# Fitting a nanobody to a Ryr domain protein

The surface this nanobody covers is a patch of helices and loops, mixing hydrophobic, polar and charged side chains, on a ryanodine receptor Ryr domain-containing protein from Desulfonema ishimotonii. All structures and binding effects here are computed, and only experiments could confirm them.

Target sequence: MKKITVEQAARSFHQHLKAFRESLGDYTLPDWEETTKHNREMGVRFVRYTLANQSITPESHHEKWVANMAKRGWRHGNERNPDKKTHPCMVPWEDLPYHEQAKTVLMIATVNILRPMICDDEEDDEGATAEGGAEEPQSPRPNGNYNSLGRMNVKHMYVTNFM

Starting nanobody: QVQLVESGGGLVQAGGSLRLSCAASGSDLSEYVSGWYRQAPGKQRELVAAILYKGRTHYADSVKGRFTISRDNAKNTVYLQMNSLKPGDTAVYYCNLNPGDYFFAGDYWGQGTQVTVSS

Folding the sequences together gives this model.
């Protein structure tokens, strides 16, 4: 079986998600090769998180995301507004519009399909935890990049969700 | 804080032209996908045009060939040149900055500028 890297798996879900979003008229996701280094790092972190959490479902991922956003002071609003800390997707999974549910379903499904092919370099025996990458990496940012402080931008929220 | 201020709207006769401007502060436009959206009364907001990080553009079919989106990074401003305007282009036009990531479509919005095209 051909082996792929964590980055190649991240590229795969990124390009699938991009195609799905464009089918809905959303052209805001660039090609993997053209997106920012930050976005590529987020993609890699998402793959590692999903690999480490075999029981993860789209619903459980969404509910964790909502909980983390709420801890940072975000709440539901009809439009995303970082100044007011509102986000339209901060609803229970069953109330999330189908096309938003489908994005998370697609991302997790792509990683799970590729799982047997992914070669994860974190299997150093002295590291002891071939499967243990559930912990977020140590980061210079404070714990969780709390939006309850009213000053964090939205990119920190992505990083926290995937760490 | 990111703030977006649209300008350049107004009343214009059919066949005429307008140039919309969106001046951004609190951020560097080169870090975002910039877009123009419009909303006519009783209708849903729709994408008109977008410009990505490296300058690739996308247009709604209804405006392709008539509208041109552009960006001036030195002025931190995104523009929409609207030519051959039709009464169906009448709407409030909104500037949008989106980081182009997995979960945050439509991250920053201006308050909008009215465009009215008389027949």
């Amino acid at each position: 079986m051909k082996k792929i890297t964590v980055e190649q798996a991240a590229r795969s879900f990124h390009q699938h998600l991009k195609a799905f979003r464009e089918s809905l008229g959303d052209y805001t996701l660039p090609d993997w090769e053209e997106t920012t280094k930050h976005n590529r790092e987020m993609g890699v972190r998402f793959v590692r998180y999903t690999l480490a959490n075999q029981s993860i479902t789209p619903e459980s991922h969404h509910e964790k995301w909502v909980a983390n956003m709420a801890k940072r002071g975000w709440r539901h609003g009809n439009e995303r507004n970082p100044d007011k800390k509102t986000h339209p997707c901060m609803v229970p999974w069953e109330d999330l519009p189908y096309h938003e549910q489908a994005k998370t379903v697609l991302m997790i499904a792509t990683v799970n399909i590729l799982r047997p092919m992914i070669c994860d370099d974190e299997e150093d025996d002295e590291g002891a935890t071939a499967e243990g990458g559930a912990e977020e990496p140590q980061s210079p940012r404070p714990n969780g990049n709390y939006n309850s402080l009213g000053r964090m931008n939205v990119k920190h929220m992505y990083v926290t969700n995937f760490m | 804080q990111v703030q977006l201020v649209e300008s350049g709207g107004g009343l214009v006769q059919a066949g005429g032209s307008l140039r919309l401007s969106c001046a951004a502060s609190g951020s560097d436009l080169s870090e975002y996908v910039s877009g123009w959206y419009r909303q006519a009364p009783g209708k849903q907001r729709e994408l008109v045009a977008a410009i990505l990080y490296k300058g690739r553009t996308h247009y709604a079919d209804s405006v392709k060939g008539r509208f041109t989106i552009s960006r001036d990074n030195a002025k931190n401003t995104v523009y929409l040149q609207m030519n051959s305007l039709k009464p169906g282009d009448t709407a409030v036009y909104y500037c949008n900055l989106n980081p182009g990531d997995y979960f945050f479509a439509g991250d920053y919005w201006g308050q909008g500028t009215q465009v009215t095209v008389s027949s």

Numbering is sequential along each chain rather than by an antibody scheme. Each round makes swaps in the binding loops (CDR1 to CDR3) of the running best, initially the starting nanobody.

## 1. What follows from tyrosine 102 to lysine, with phenylalanines 103 and 104 to tyrosine?

Predicted affinity falls, and the starting design stays. In CDR3, Tyr102 lies among the target's Phe13, Leu17, Leu29 and Met42 and hydrogen-bonds to its His14, while Phe103 meets target Met107 and Phe104 meets target Arg80. The variant cannot be placed reliably; a positive charge may suit the site around 102 poorly.

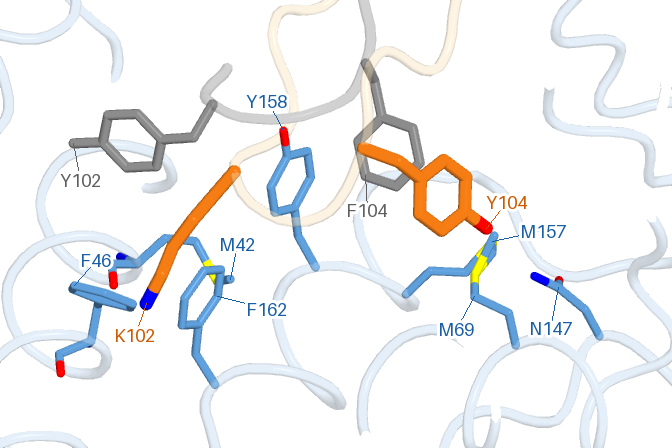
Tyrosine 102 to lysine and phenylalanine 104 to tyrosine, overlaid on the earlier pose, with old side chains gray, new ones orange and target residues including Met42 and Phe46 blue. Here and below, any dashes link polar atoms that lie close in one sampled model; the text follows the consensus of the predictions, so the two can differ.

## 2. What about aspartate 101 and tyrosine 102, both to glutamate?

This CDR3 pair is expected to help and becomes the running best. Asp101 offers only a backbone hydrogen bond to target Arg21, whereas Glu101 hydrogen-bonds to target Thr36 and His38. Glu102 gives up most of tyrosine's hydrophobic contacts but forms salt bridges with target Arg21 and Lys103.

The binder shifts, bringing its Phe103 against target Phe13 and adding backbone hydrogen bonds to target Thr35 and Asn39. Longer reach and complementary charge plausibly contribute, though neither swap is tested alone.

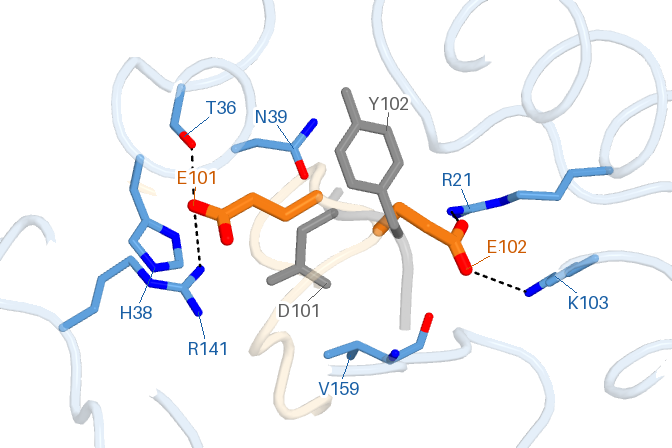
Aspartate 101 and tyrosine 102 to glutamate, with target Arg21, Thr36, His38 and Lys103.

## 3. How do glutamate 31 to methionine and aspartate 107 to isoleucine fare?

The variant is much less likely to bind, by the model, and is dropped. Glu31 in CDR1 has no steady partner, but Asp107 in CDR3 forms a salt bridge with target Arg80. No dependable pose emerges, and losing that charge pair is one possible cause.

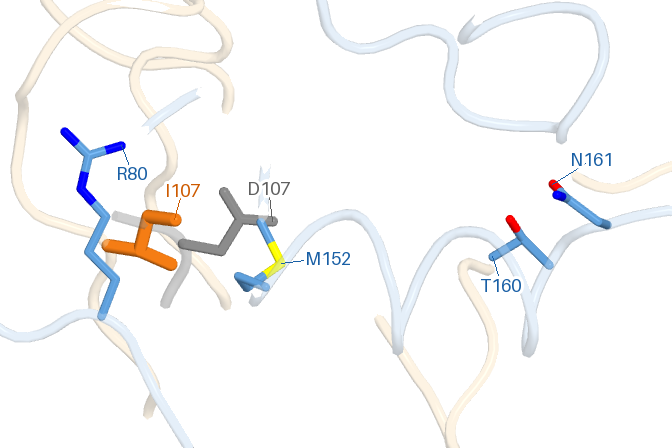
Aspartate 107 to isoleucine, with target Arg80 and Met152.

## 4. What comes of glutamate 101 to leucine and phenylalanine 103 to tryptophan?

Predicted affinity falls sharply, so the running best stands. Leucine cannot reproduce Glu101's side-chain hydrogen bonds. Phe103 nestles among target Phe13, Met42, Phe46 and Met107, where tryptophan may be too bulky, although the variant's placement is uncertain.

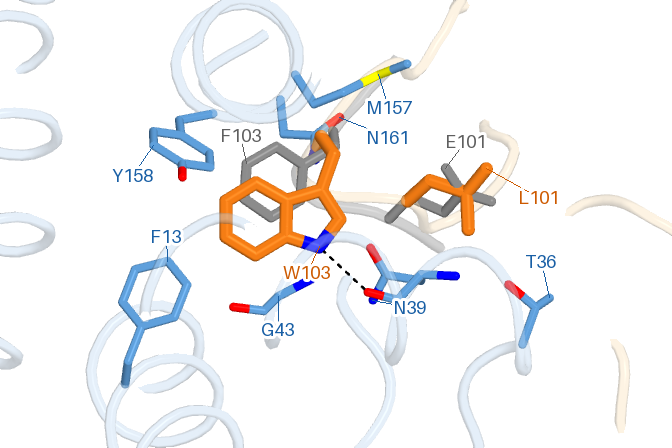
Glutamate 101 to leucine and phenylalanine 103 to tryptophan, with target Phe13, Thr36 and Asn39.

## 5. What if valine 33 and glutamate 102 both go to leucine?

The pair is predicted to be strongly deleterious and is set aside. Val33 in CDR1 rests on target Thr28, and Glu102 pairs with target Arg21 and Lys103. The model settles on no clear pose, but leucine cannot make those salt bridges and might crowd position 33.

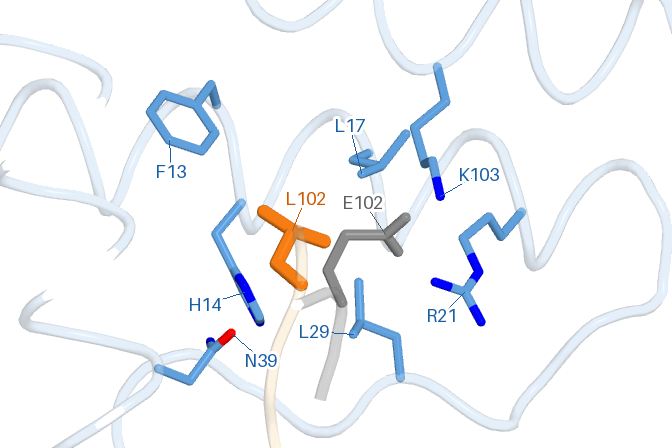
Glutamate 102 to leucine, with target Leu17, Arg21 and Lys103.

## 6. What do asparagine 98 to tyrosine and phenylalanine 104 to tryptophan do?

They are expected to hurt badly and are not kept. In CDR3, Asn98 hydrogen-bonds to target Thr28 and Asn161, while Phe104 leans on target His38 and Met42. Both replacements are larger and may prevent the loop from seating, though there is no trustworthy pose to check.

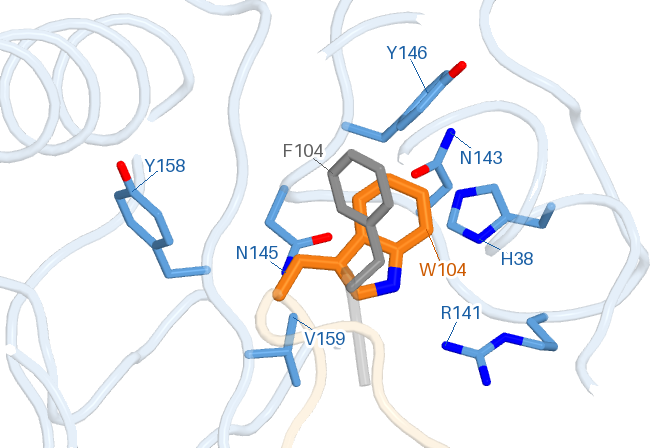
Phenylalanine 104 to tryptophan, overlaid on the earlier pose, with target His38 and Arg141.

## 7. How about glutamate 102 to tyrosine with phenylalanine 104 to glycine?

Binding becomes less likely, by the model, and the round 2 design stays. Tyr102 recovers its hydrophobic contacts and its bond to target His14 but forfeits the salt bridges. Gly104 has no side chain to lay against target His38 and Met42. The binder shifts and loses hydrogen bonds to target Thr35 and His38, suggesting that tyrosine's packing does not repay the combined losses.

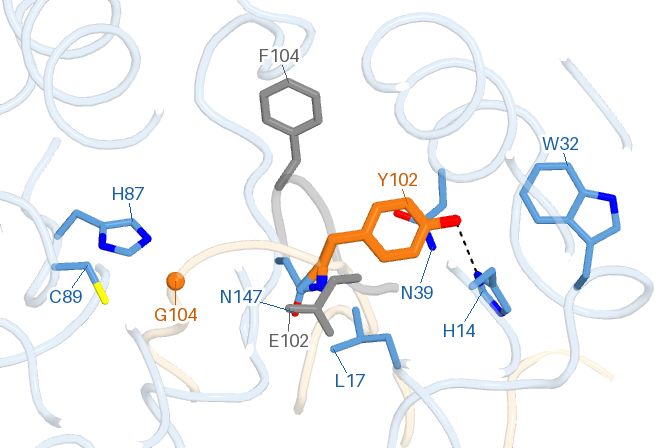
Glutamate 102 to tyrosine and phenylalanine 104 to glycine, with target His14, Leu17 and His87.

## 8. What follows from tyrosine 53 to alanine, phenylalanine 103 to threonine and alanine 105 to serine?

Predicted affinity falls steeply, and all three are discarded. Tyr53 in CDR2 covers target Pro30 and Thr36, Phe103 fills its hydrophobic site, and Ala105 in CDR3 has a backbone hydrogen bond to target Arg80. The variant finds no convincing fit, perhaps because removing two rings sacrifices too much buried surface.

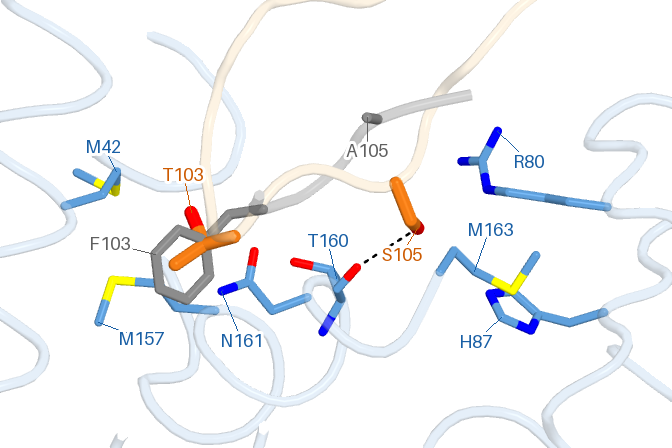
Phenylalanine 103 to threonine and alanine 105 to serine, with target Met42, Arg80 and Met157.

## 9. How do glutamate 102 to phenylalanine and phenylalanine 104 to leucine fare?

They are predicted to be highly deleterious, leaving the running best unchanged. Phe102 cannot form salt bridges with target Arg21 and Lys103, and Leu104 offers less surface to target His38 and Met42. With the pose unresolved, the missing charge is a plausible but unproven cause.

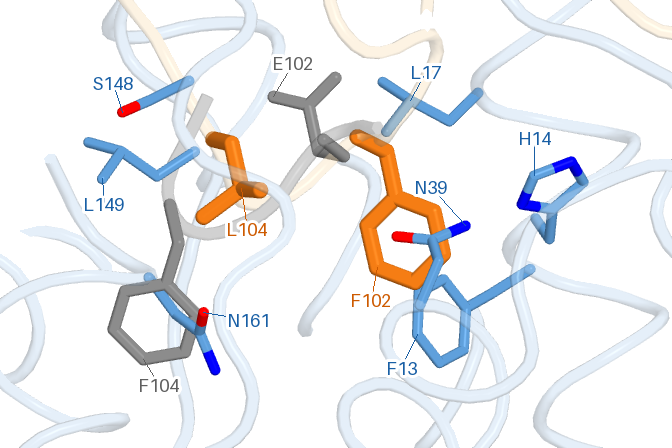
Glutamate 102 to phenylalanine and phenylalanine 104 to leucine, with target Phe13, His14 and Leu17.

## 10. What about glycine 100 to alanine and phenylalanine 104 to tryptophan?

By the model, this variant is far less likely to bind, and it is dropped. Gly100 in CDR3 makes a backbone hydrogen bond to target Thr35, a close approach that even a methyl group might disturb. Tryptophan could equally be responsible, by crowding target His38 and Met42. No reliable pose separates these ideas.

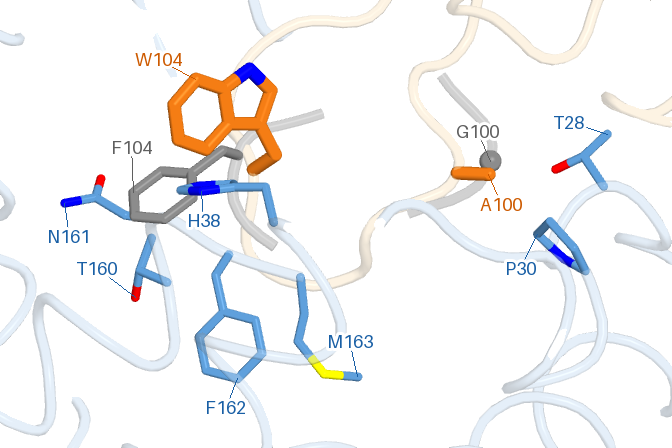
Glycine 100 to alanine and phenylalanine 104 to tryptophan, with target Thr28, Pro30 and His38.

## 11. What comes of proline 99 to glutamine and glycine 100 to leucine?

These swaps are expected to hurt greatly, and neither is kept. Pro99 only grazes target Thr36, while Gly100 bonds to target Thr35. The new contacts are uncertain, but replacing proline and glycine together could reshape this stretch of CDR3.

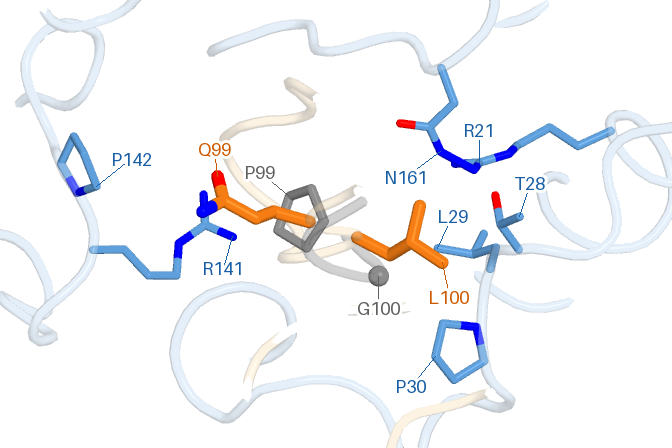
Proline 99 to glutamine and glycine 100 to leucine, overlaid on the earlier pose, with target Thr28, Leu29 and Pro30.

## 12. What do asparagine 98 to serine, glycine 100 to glutamine and glutamate 101 to leucine do?

Predicted affinity falls a long way, so the round 2 design remains. Between them, the original residues hydrogen-bond to target Thr28, Thr35, Thr36, His38 and Asn161. Disrupting this network may be why the model cannot seat the variant with confidence.

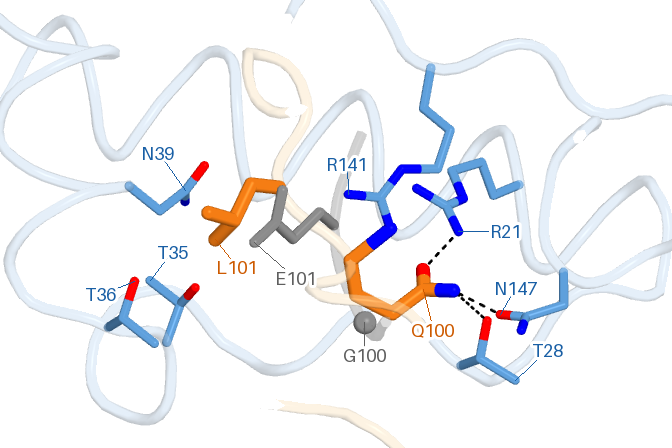
Glycine 100 to glutamine and glutamate 101 to leucine, with target Thr35, Thr36 and Asn39.

## 13. How about tyrosine 53 to phenylalanine, proline 99 to leucine and alanine 105 to arginine?

The trio is predicted to be beneficial and becomes the running best. Phe53 keeps the ring contact with target Pro30 and Thr36, and Leu99, like proline, only brushes that threonine.

As the pose shifts, Arg105 retains the backbone bond to target Arg80, reaches target Met163 and adds salt bridges to target Asp26 and Glu100. These may outweigh its closeness to the target's positive Arg21 and Lys103, but the gain belongs to the three swaps together.

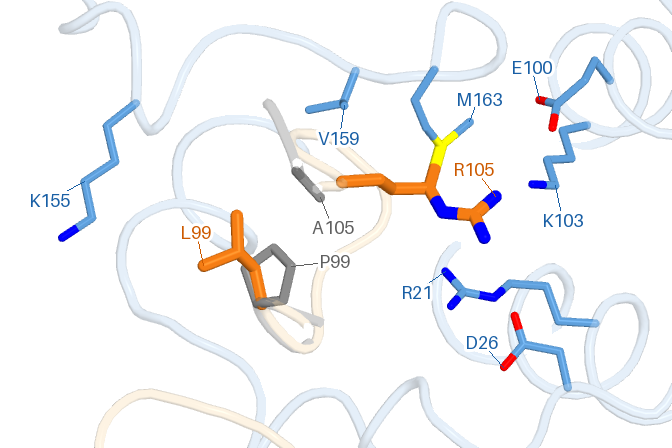
Alanine 105 to arginine and proline 99 to leucine, with target Arg21, Asp26, Glu100 and Lys103.

## 14. What follows from leucine 99 to threonine, phenylalanine 104 to leucine and arginine 105 to lysine?

The set is predicted to be neutral and is not adopted. Position 99 stays peripheral. Leu104 keeps target His38 but loses the ring's contacts with target Val154, Lys155 and Met157. Lys105 sheds both the salt bridges and the like-charge neighbors, effects that may cancel.

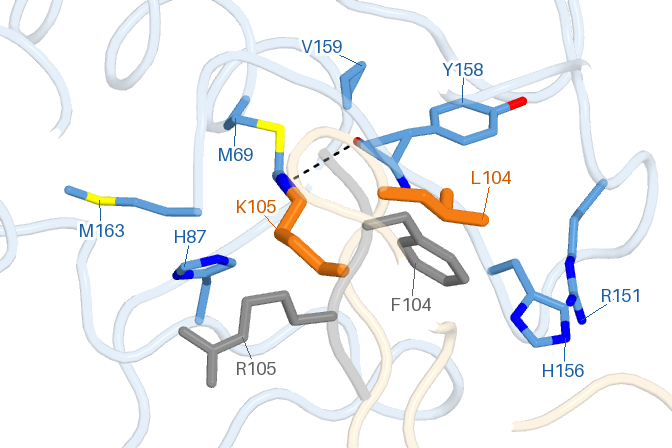
Arginine 105 to lysine and phenylalanine 104 to leucine, with target Tyr158, Val159 and Met163.

## 15. How do alanine 50 to isoleucine and arginine 56 to lysine fare?

Predicted affinity rises, and these CDR2 swaps join the running best. Ala50 skims target Thr28, and Ile50 also lightly meets target Tyr27. Lys56 loses arginine's salt bridge to target Asp31, while the binder's Asn98 gains packing against target Thr28. These contacts do not clearly explain the improvement.

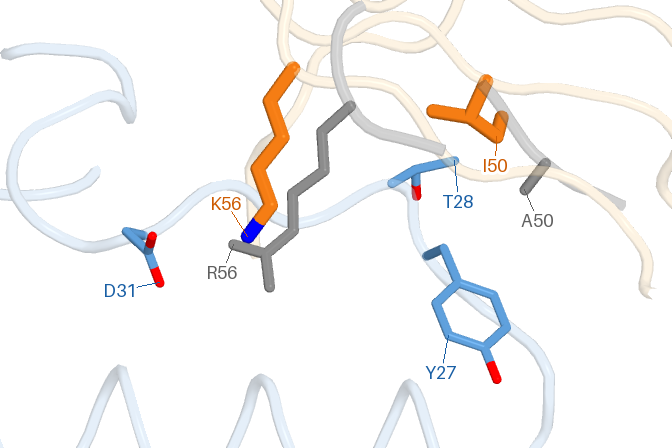
Alanine 50 to isoleucine and arginine 56 to lysine, with target Tyr27, Thr28 and Asp31.

## 16. What about phenylalanine 53 to tyrosine, phenylalanine 104 to isoleucine and arginine 105 to lysine?

The combination is expected to hurt and is left behind. The pose shifts, although either ring at 53 covers target Pro30 and Thr36. Position 104 trades target Arg141 for His38. Lys105 loses the salt bridge to target Asp26 yet stays near target Arg21, so unlike in round 14, repulsion may persist without compensation.

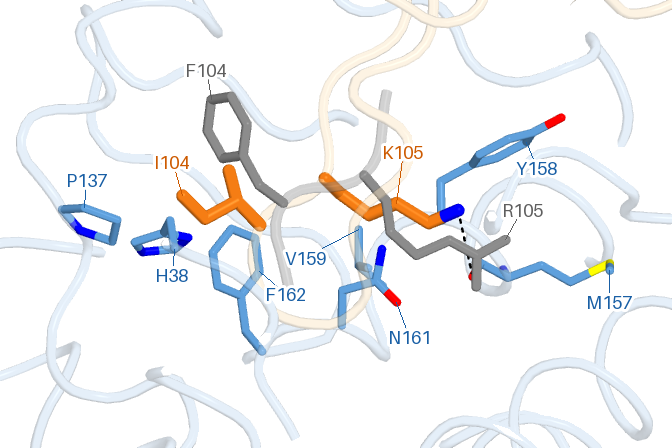
Arginine 105 to lysine and phenylalanine 104 to isoleucine, with target His38, Met157 and Phe162.

## 17. What comes of leucine 52 to methionine, glycine 100 to serine and tyrosine 108 to aspartate?

The model makes binding much less likely, and the running best holds. Leu52 in CDR2 sits against target Pro30, Gly100 bonds to target Thr35, and Tyr108 in CDR3 has no lasting target contact. Like every variant replacing Gly100, this one lacks a credible pose, which suggests a need for glycine without isolating it.

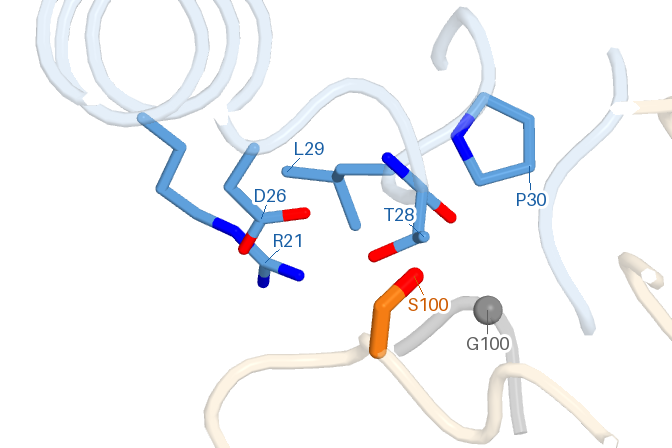
Glycine 100 to serine, overlaid on the earlier pose, with target Arg21, Thr28 and Pro30.

## What this target wants from a binder

The overall best design comes from round 15 and also carries the swaps of rounds 2 and 13. Its interface is confidently modelled, and its predicted binding is far better than at the start.

Final nanobody: QVQLVESGGGLVQAGGSLRLSCAASGSDLSEYVSGWYRQAPGKQRELVAIILFKGKTHYADSVKGRFTISRDNAKNTVYLQMNSLKPGDTAVYYCNLNLGEEFFRGDYWGQGTQVTVSS

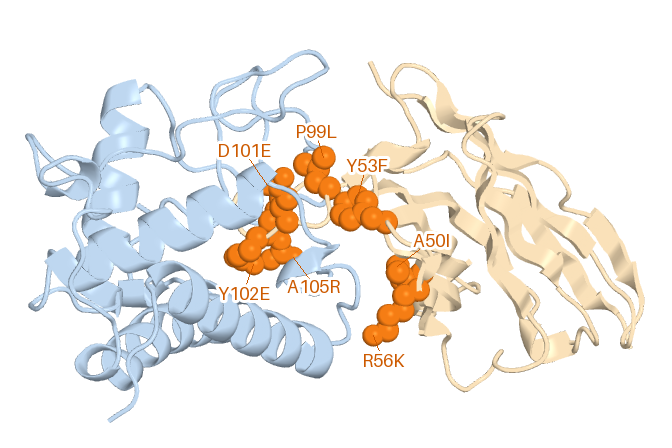
The final complex, with the target pale blue, the binder pale orange and side chains that differ from the start as orange spheres.

The predictions favor an interface centered on binder positions 100 to 103. Glycine at 100 approaches target Thr35, glutamate at 101 hydrogen-bonds to target Thr36 and His38, and glutamate at 102 pairs with target Arg21 and Lys103. Phenylalanine at 103 fits among target Phe13, Met42, Phe46 and Met107.

Around this core, they favor an aromatic ring at 53 over target Pro30 and arginine at 105 near target Asp26, along with the Ile50 and Lys56 pair. The binder's Val33, Leu47, Leu52, His58 and Asn98 cover the target loop from Tyr27 to Pro30. Positions 99 and 104 appear to allow some variety.

The predictions disfavor variants with a side chain at 100, hydrophobic replacements for either core glutamate, a larger or smaller residue at 103, tryptophan at 104 or loss of the binder's Asp107. Because the swaps always come in groups, each single-position preference remains an inference.